Engineer: The target is a DUF1311 domain-containing protein from Gammaproteobacteria.

Target sequence: MQEQYQQRQADAARAEAERVGNSGPLYDHYEGCLNQSWERALEGGADALGAYQIGVQHCHYELELLCDYYGVSSCYQDAEASNRVLFRLLRENYAGKLVF

Starting nanobody, numbered sequentially along the chain: EVQLVESGGGLVQPGRSLTLSCAASGFILHSATMGWYRQAPGKQRELVAAIRRGSTNYADSVKGRFTISRDNAKNSIYLQMNSLRPEDTALYYCALDVSLVILGKSLSDIYWGQGTQVTVSS

Backbone model:
């Protein structure tokens, strides 16, 4: 049921990318998935590393859709590099502080 | 790790053009803002031009003369500088401004290149 909802959101982002002729909507969808997943994990008591890992795993399909559309062989490596930048922001602001 | 590599600076005569390039190593942060700042001797670093998802912003002193552009496939931005003036002389820095809103809190950080010198002189 949750997977069907995620699939519908991903399909909508793909259709919008095709309508506007670029990967922007898929990129925005992936970043939004990460943000939402990280917020839920932090609210649930995860530390920054745990929240980061949950989001990267949860949003795997959205990354696959983006990289398929993007068509550049380094897409996954580039996404990993960008995610580490976002992880640094999470860690510096939420590292271990929610445990207790 | 974030690395920004600028190139294209040099010595040029007034009225001429230069193109600056900045490559970000391995990034596809589409929502991040990238831009060019400059710092002349004795002055504070100032924004020259910024780009986010195709939307651009320019300092008043460069509007109509400078154009910023972005190539997401190359994780690169460019600054086309036309009609250069002596007052454009400065060290030009590429910058990456990463921001994230989490639980209503705005988080941000800015990453800098080492700079490329532009000198406009007769």
């Amino acid at each position: 049921m949750q997977e069907q909802y995620q699939q519908r959101q991903a399909d909508a982002a793909r259709a919008e990318a095709e309508r506007v002729g670029n990967s922007g909507p898929l990129y925005d969808h992936y970043e939004g998935c990460l943000n939402q997943s990280w917020e839920r994990a932090l609210e649930g008591g995860a530390d920054a590393l745990g929240a980061y890992q949950i989001g990267v795993q949860h949003c795997h399909y959205e990354l696959e859709l983006l990289c398929d559309y993007y068509g550049v062989s380094s897409c996954y490596q580039d996404a990993e590099a960008s995610n580490r930048v976002l992880f640094r922001l999470l860690r510096e602001n939420y590292a271990g502080k929610l445990v207790f | 790790e974030v690395q920004l590599v600028e190139s294209g600076g040099g010595l040029v005569q007034p009225g001429r053009s230069l193109t600056l390039s900045c490559a970000a190593s391995g990034f596809i942060l589409h929502s991040a803002t990238m831009g060019w700042y400059r710092q002349a001797p004795g002055k504070q670093r100032e924004l020259v031009a910024a780009i986010r998802r195709g939307s651009t912003n320019y300092a008043d002193s460069v509007k109509g003369r400078f154009t910023i552009s972005r190539d997401n496939a190359k994780n690169s931005i460019y600054l086309q500088m036309n009609s250069l003036r002596p007052e454009d002389t400065a060290l030009y820095y590429c910058a990456l401004d990463v921001s994230l809103v989490i639980l209503g809190k705005s988080l941000s950080d800015i990453y800098w290149g080492q700079g490329t010198q532009v000198t406009v002189s007769s």

Analyst: Every structure and binding outcome here comes from computation rather than measurement.

Engineer: Describe how the nanobody with T33I and S55G binds compared with the starting template.

Analyst: It is predicted to bind far more weakly. Neither the binder's Thr33 in CDR1 nor its Ser55 in CDR2 has a steady target contact, and the variant cannot be placed reliably, so contacts don't explain the drop. The template stays.

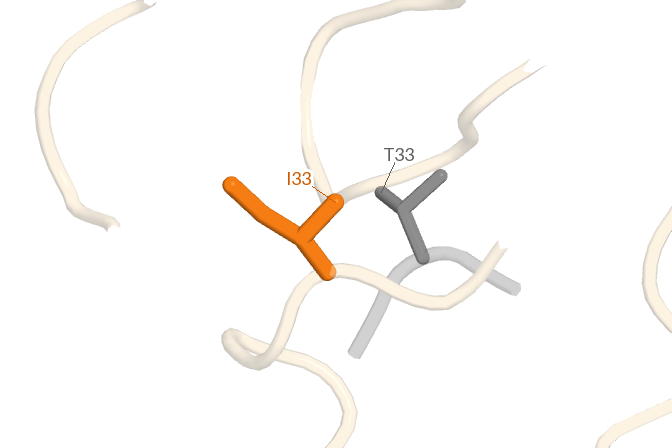
T33I, with the old side chain gray and the new one orange; target residues, otherwise blue, are too distant to be drawn. Only one of the repeated predictions is pictured each time, with dashes for its possible hydrogen bonds; the text goes by what most predictions agree on, which may be fewer bonds.

Engineer: What do I102L and L107H, both in CDR3, do to the interaction?

Analyst: They are predicted to loosen it greatly. The binder's Ile102 lies against target Asn35, Trp38, Glu39, Leu90 and Tyr94, with a backbone hydrogen bond to Tyr94, while its Leu107 meets target Leu89 and Asn93. The variant's position is uncertain. Shifting a branch or adding a polar ring could each spoil the fit to this largely hydrophobic surface, and neither mutation is kept.

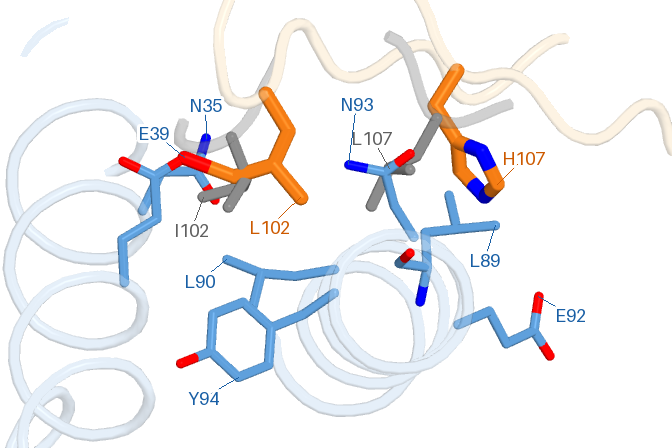
I102L and L107H with target Asn35, Glu39, Leu89, Leu90, Asn93 and Tyr94.

Engineer: Can I order H30Y with L103H without worrying about losing binding?

Analyst: No, binding is expected to drop. In CDR1, His30 rests on target Gly24 and Tyr27. In CDR3, Leu103 contacts target Glu39, Leu42 and Glu43 and makes a backbone hydrogen bond to Glu39. Histidine may cover that patch less well than leucine, but there is no dependable model of the new contacts.

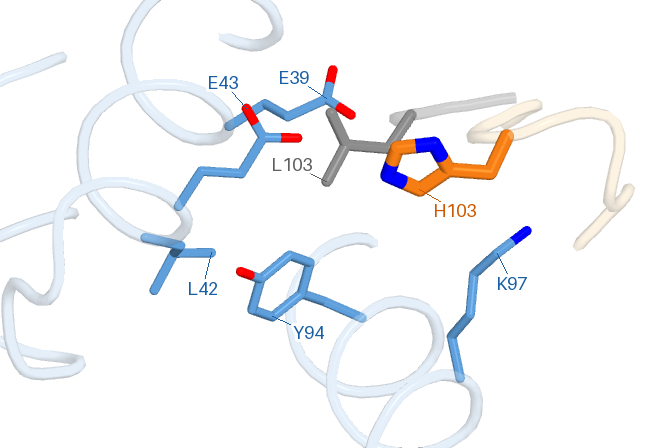
L103H with target Glu39, Leu42, Glu43, Tyr94 and Lys97.

Engineer: Would the binder bind better or worse after R53H and L107H?

Analyst: Worse, by the prediction. Arg53 in CDR2 forms a salt bridge with target Asp28, which a mostly neutral histidine would struggle to maintain. The binder also gives up its leucine beside target Leu89. With the variant's placement unresolved, either could be responsible.

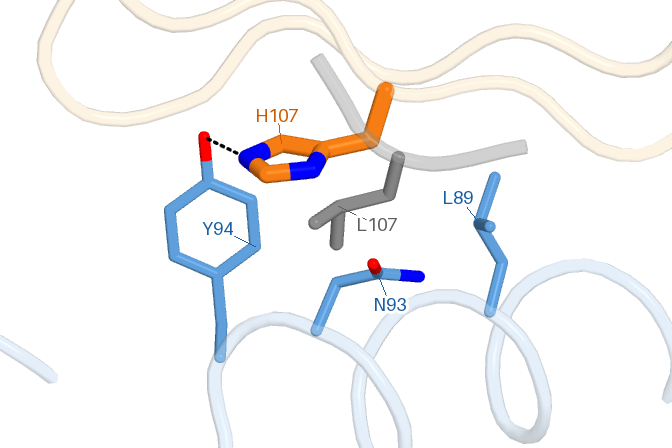
L107H with target Leu89, Asn93 and Tyr94.

Engineer: How does the variant with H30F and S106L compare with the template?

Analyst: It is predicted to bind about as well. The binder's Phe30 keeps the histidine's contacts with target Gly24 and Tyr27 and adds Ser23 and Tyr70, but binder Leu29 loses target Ser82 and Leu86. Those changes may cancel out. Position 106 in CDR3 makes no lasting contact as serine or leucine. The template is unchanged.

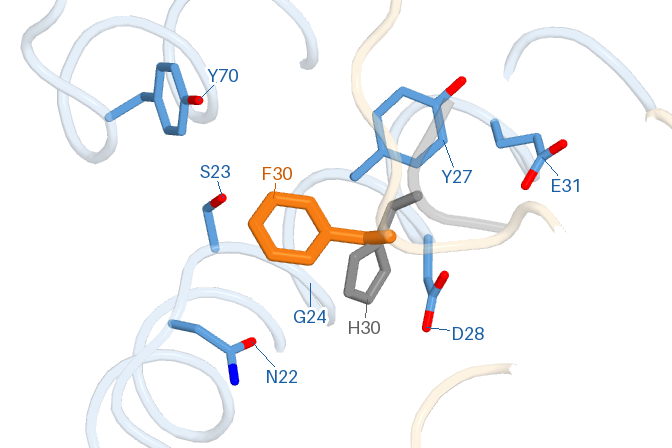
H30F with target Ser23, Gly24, Tyr27 and Tyr70.

Engineer: What does H30F do to the interaction when paired with L103M?

Analyst: The pair loosens it in the prediction. Here the binder's Phe30 touches only target Ser23 and Gly24. Its Met103 retains target Glu39 and Glu43, including the backbone bond, but trades Leu42 for Tyr94. Binder Leu29 again loses target Ser82 and Leu86, and binder Val98 loses target Leu89. Thinner hydrophobic packing may be the cost.

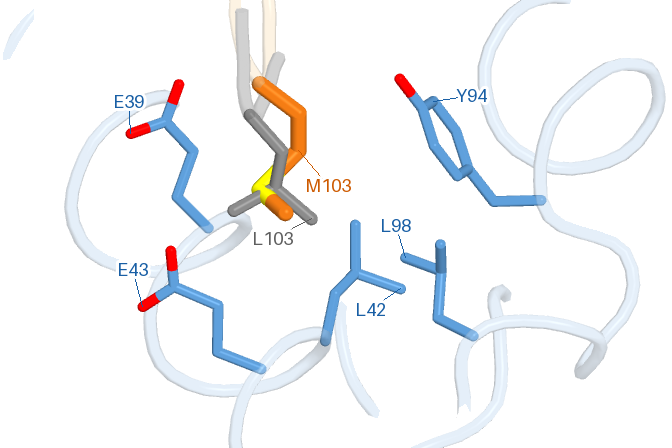
L103M with target Glu39, Leu42, Glu43, Tyr94 and Leu98.

Engineer: Can I order G26E with D109F and expect to keep binding?

Analyst: No, predicted binding falls. Gly26 in CDR1 grazes target Gln77, Asp78 and Ala81, so a glutamate there might be repelled by the aspartate. Asp109 in CDR3 has a salt bridge to target Arg88 but also sits near the like-charged Glu92. Phenylalanine removes that charge and adds bulk, though its contacts cannot be assigned with confidence.

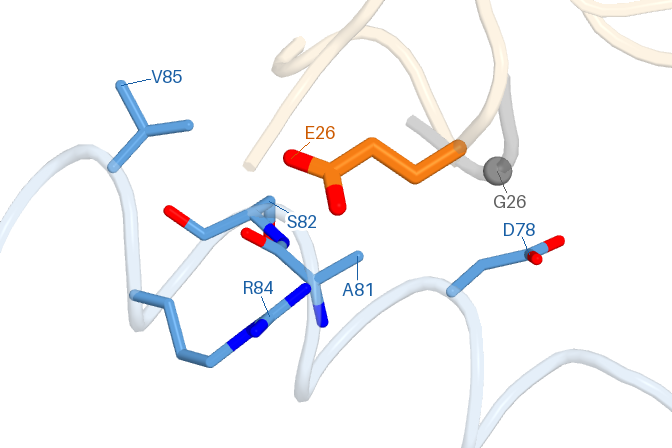
G26E, with the variant laid onto the earlier design's pose, beside target Asp78, Ala81, Ser82, Arg84 and Val85.

Engineer: Would binding be better or worse after L103K and Y111W?

Analyst: Worse, as modelled. Lysine might seem suited to target Glu39 and Glu43, and the binder's Lys103 still touches both, but it forms no salt bridge and loses target Leu42. Trp111 in CDR3 meets target Val85 just as tyrosine does. Binder Leu29 also loses target Leu86, and binder Ile102 loses target Trp38, so nonpolar contact appears to be given up for nothing.

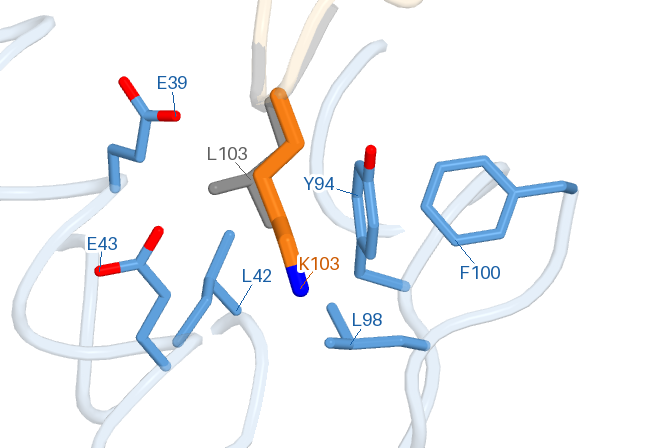
L103K with target Glu39, Leu42, Glu43 and Tyr94.

Engineer: Describe how the variant with I28V and L103Y binds relative to the template.

Analyst: Much more weakly, according to the prediction. Ile28 in CDR1 sits against target Tyr27 and Asp78. Valine shortens its reach, while tyrosine may be too bulky for the binder's Leu103 site beside target Leu42. Both ideas are inferences, since the variant has no trustworthy pose.

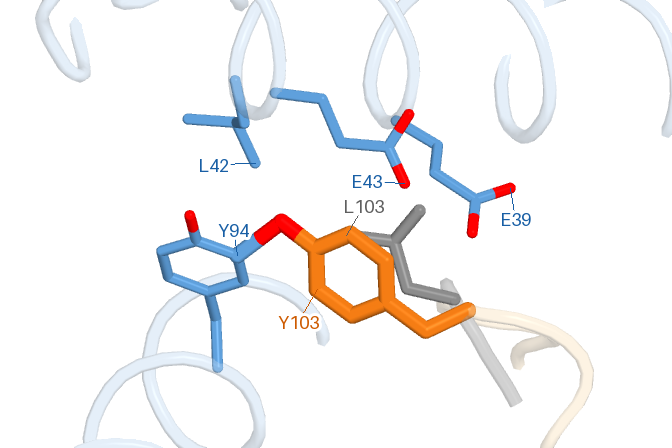
L103Y with target Glu39, Leu42, Glu43 and Tyr94.

Engineer: Say what F27Y and V98F do to the interaction.

Analyst: They are expected to loosen it. Phe27 in CDR1 lies over target Ala81 and Ser82, and Val98 in CDR3 over target Val85 and Leu89. Both mutations enlarge side chains facing the same helix, so crowding is plausible, although the new arrangement is too uncertain to show it.

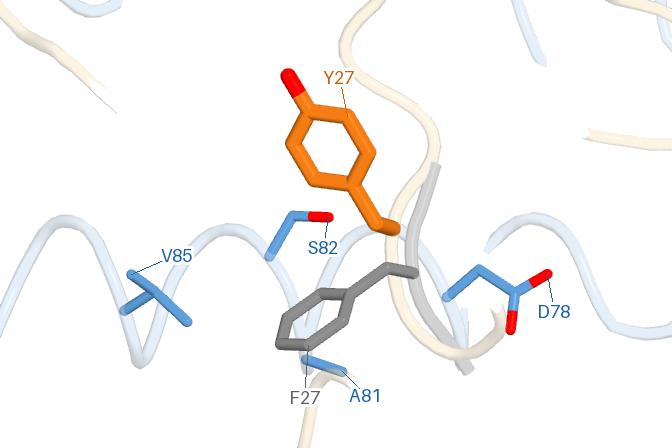
F27Y with target Asp78, Ala81, Ser82 and Val85.

Engineer: Could I order R53N with L103T without risking binding?

Analyst: No, computed binding drops sharply. Asparagine lacks the charge that pairs binder Arg53 with target Asp28, and threonine offers less nonpolar surface than binder Leu103 to target Glu39, Leu42 and Glu43. Two separate anchors may weaken together, but the variant cannot be positioned reliably.

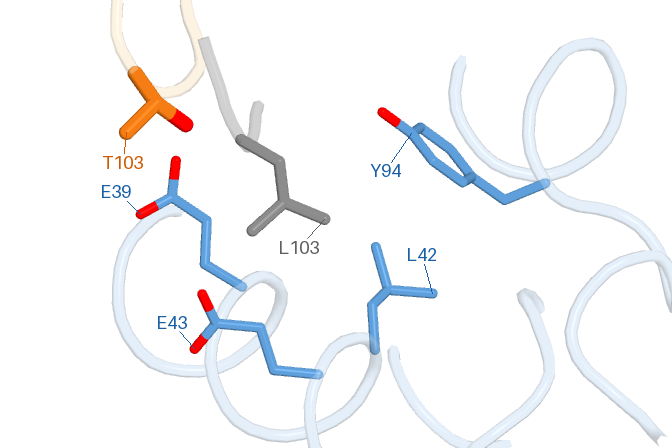
L103T, with the variant laid onto the earlier design's pose, beside target Glu39, Leu42, Glu43 and Tyr94.

Engineer: Would the binder do better or worse after G26A and F27Y?

Analyst: Neither, predicted binding is similar. The binder's Ala26 only skims the target, as glycine does. Its Tyr27 exchanges phenylalanine's packing against target Ala81 and Ser82 for glancing contact with Asp78, Ser82 and Val85, and binder Val98 loses target Leu89. This suggests that close packing at binder position 27 is dispensable. The starting design remains the template.

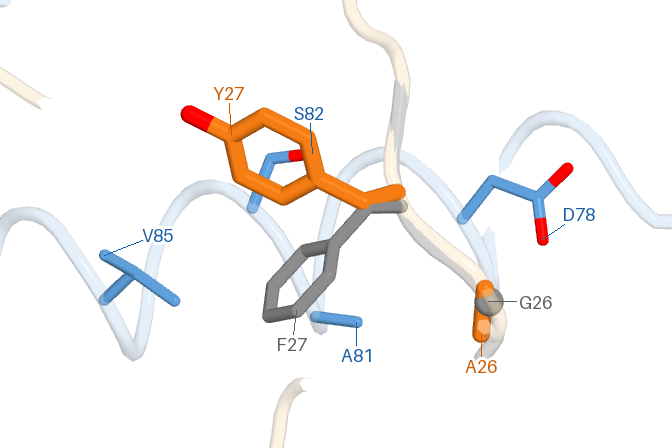
G26A and F27Y with target Asp78, Ala81, Ser82 and Val85.

Engineer: How does the variant with I28Q and L100R bind compared with the template?

Analyst: It is predicted to bind more weakly. Leu100 in CDR3 nestles against target Trp38 and Leu90, probably a poor place for a charge. Glutamine also puts a polar group where binder Ile28 meets the ring of target Tyr27. No reliable structure shows where either new side chain goes.

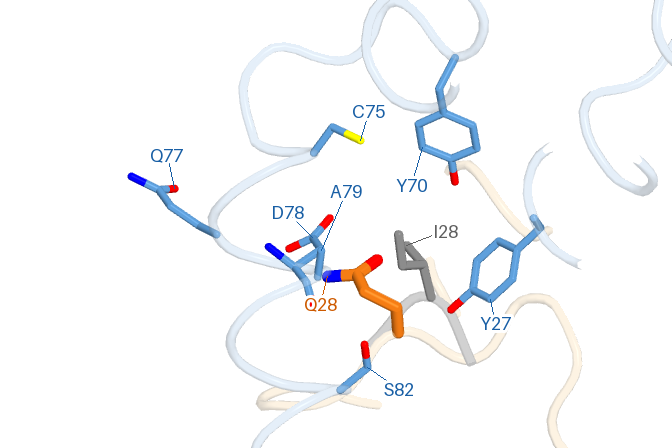
I28Q, with the variant laid onto the earlier design's pose, beside target Tyr27, Tyr70, Asp78, Ala79 and Ser82.

Engineer: What do L29F and D109T do to the interaction?

Analyst: They are predicted to tighten it, and this variant becomes the template. The binder's Leu29 contacts target Ser82, Val85 and Leu86, whereas Phe29 has no steady partner. Its Thr109 gives up the salt bridge to target Arg88, settles against Leu89 and brings no negative charge near Glu92.

Nearby in CDR1, His30 leaves target Gly24, gains Tyr70 and hydrogen-bonds to Ser23, while binder Ser31 loses its hydrogen bond to target Glu31. The gain could come from a resettled CDR1, relief of repulsion, or both; this trial doesn't separate them.

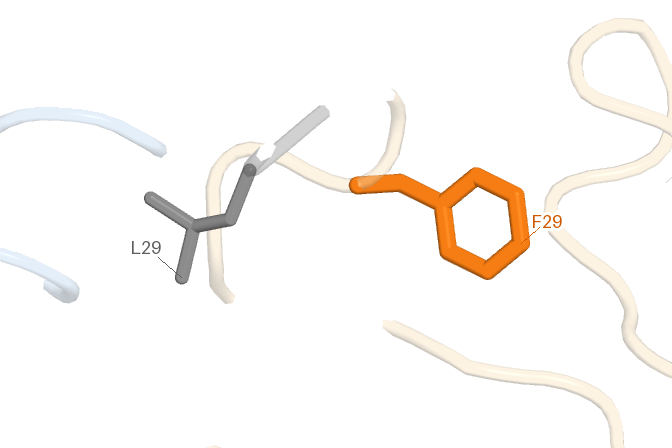
L29F, with the old binder laid onto the new pose and no target residue near enough to be drawn.

Engineer: Can I add I28L and Y111I without worrying about losing binding?

Analyst: Yes, binding is expected to improve, and both join the template. In the preceding template, binder Ile28 contacts target Tyr27, Asp78 and Ala79, with a backbone hydrogen bond to Ser82. Leu28 keeps all that and also reaches target Tyr70. Binder Phe29 and His30 gain backbone hydrogen bonds to that tyrosine, as His30 lets go of target Ser23.

The binder's Ile111 merely brushes target Arg88, where Tyr111 hydrogen-bonds to it and contacts target Val85. The contacts thus point toward CDR1 as the source of the gain, though the mutations come together.

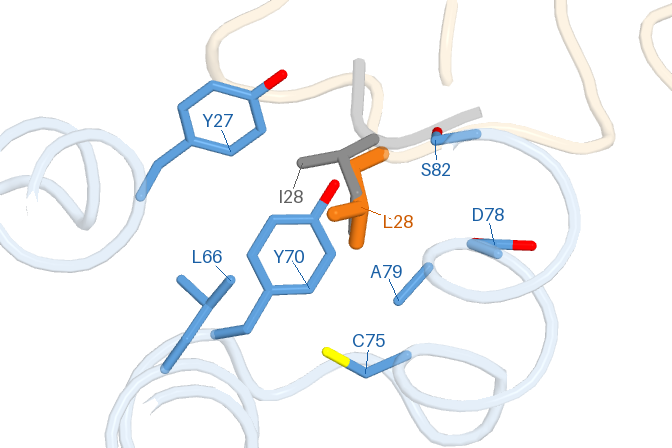
I28L with target Tyr27, Leu66, Tyr70, Asp78, Ala79 and Ser82.

Engineer: Would binding be better or worse after L100M and I111D?

Analyst: Worse, the prediction says. The binder's Met100 keeps target Trp38 and Leu90 and adds Leu86 and Leu89. Its Asp111 turns a faint contact with target Arg88 into a salt bridge, while binder Ile102 loses target Leu42. The contacts alone don't account for the decline. Fixing a flexible methionine in place or stripping water from aspartate may cost more than it returns. Neither is kept.

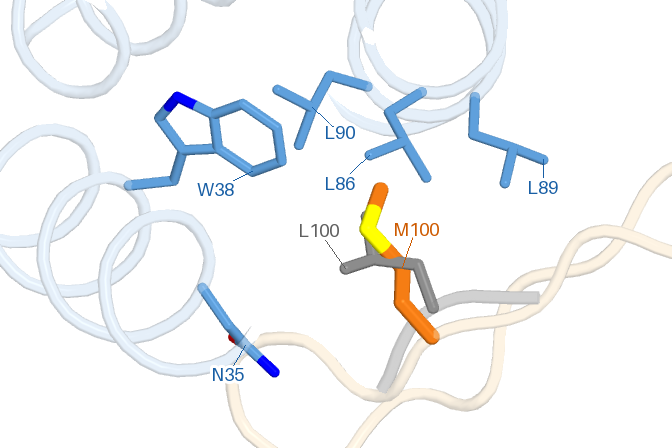
L100M with target Asn35, Trp38, Leu86, Leu89 and Leu90.

Engineer: Describe how the variant with S99F and L103N compares with the template.

Analyst: Its modelled binding is weaker. In this template, binder Leu103 covers target Glu39, Leu42, Glu43 and Tyr94; asparagine holds only Glu39. Binder Ile102 also loses target Leu42 and its backbone bond to Tyr94. Position 99 in CDR3 stays marginal with either side chain. A new hydrogen bond from binder Ser31 to target Ser23, and contact between binder Leu100 and target Leu89, apparently don't compensate.

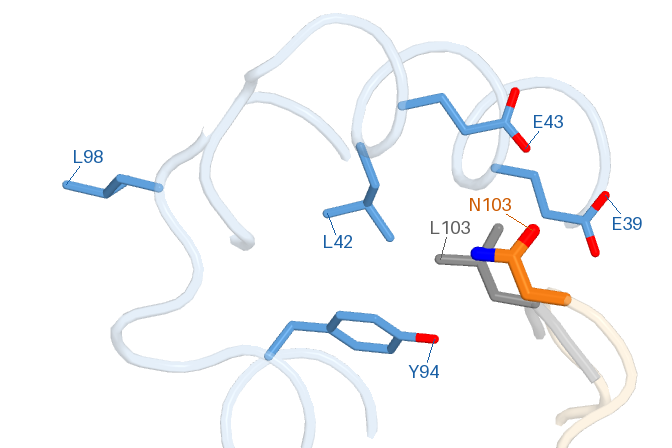
L103N with target Glu39, Leu42, Glu43, Tyr94 and Leu98.

Engineer: Say what L28I and T109D do to the interaction.

Analyst: They loosen it greatly in the prediction. Both restore starting residues. The binder's Ile28 no longer reaches target Tyr70, and the backbone bonds from binder Phe29 and His30 to that tyrosine disappear, although His30 regains its hydrogen bond to target Ser23. Binder Asp109 swaps contact with target Leu89 for the Arg88 salt bridge. This supports keeping the binder's Leu28 and Thr109, without showing which matters more.

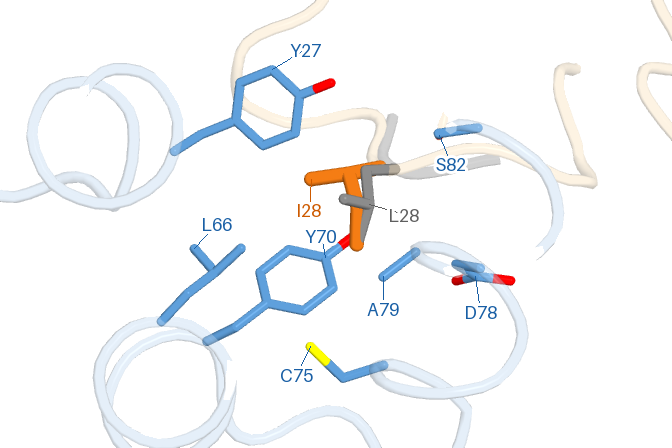
L28I with target Tyr27, Leu66, Tyr70, Asp78, Ala79 and Ser82.

Engineer: Can I order H30Y with R53G and count on keeping binding?

Analyst: No, a large drop is predicted. The binder's Tyr30 leaves target Tyr70 for Asn22, Ser23 and Gly24, and binder Leu28 and Phe29 lose their hold on Tyr70 too. At binder position 53, glycine replaces none of arginine's contacts: the salt bridge to target Asp28, or the packing and hydrogen bond against the backbone of Gly24. Either loss could be costly, and the template stays.

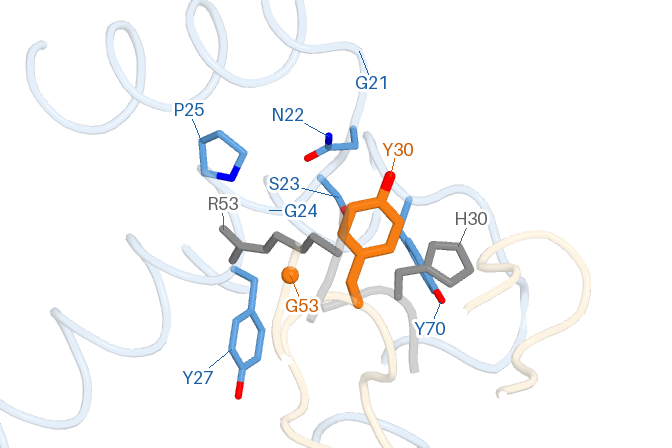
H30Y and R53G with target Asn22, Ser23, Gly24, Tyr27 and Tyr70.

Engineer: Which design comes out best overall?

Analyst: The one carrying I28L, L29F, D109T and Y111I. It is predicted to bind far better than the starting nanobody, with moderate confidence in the modelled interface.

Final sequence: EVQLVESGGGLVQPGRSLTLSCAASGFLFHSATMGWYRQAPGKQRELVAAIRRGSTNYADSVKGRFTISRDNAKNSIYLQMNSLRPEDTALYYCALDVSLVILGKSLSTIIWGQGTQVTVSS

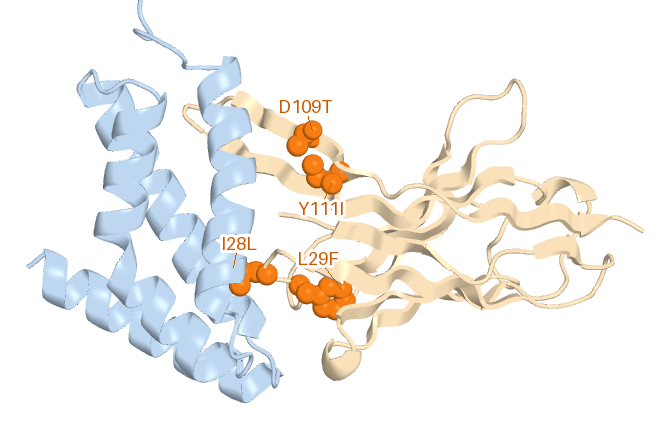
The whole final complex, with the target pale blue, the binder pale orange and the side chains that differ from the start as orange spheres.

Engineer: What does this target want from a binder?

Analyst: The predictions favor aliphatic side chains across CDR3. The binder's Leu100, Ile102 and Leu103 cover the target patch around Trp38, Leu42, Leu90 and Tyr94, with backbone hydrogen bonds from that stretch to target Asn35, Glu39 and Tyr94. Binder Val98, Leu107 and a small, neutral Thr109 cover the target helix bearing Val85 and Leu89.

In CDR1, they favor Leu28, Phe29 and His30 together, gathering packing and backbone bonds around target Tyr70. In CDR2, they favor positive charge, with Arg52 and Arg53 both paired to target Asp28.

They argue against replacing binder Leu103 or Arg53, or making its hydrophobic anchors polar, since every such variant fares worse. Aspartate at binder position 109 or 111 also appears in the weaker design of each comparison involving the improved templates, despite bridging to target Arg88, so an added salt bridge is no guarantee. Because every trial pairs two mutations, these preferences for single positions remain inferences.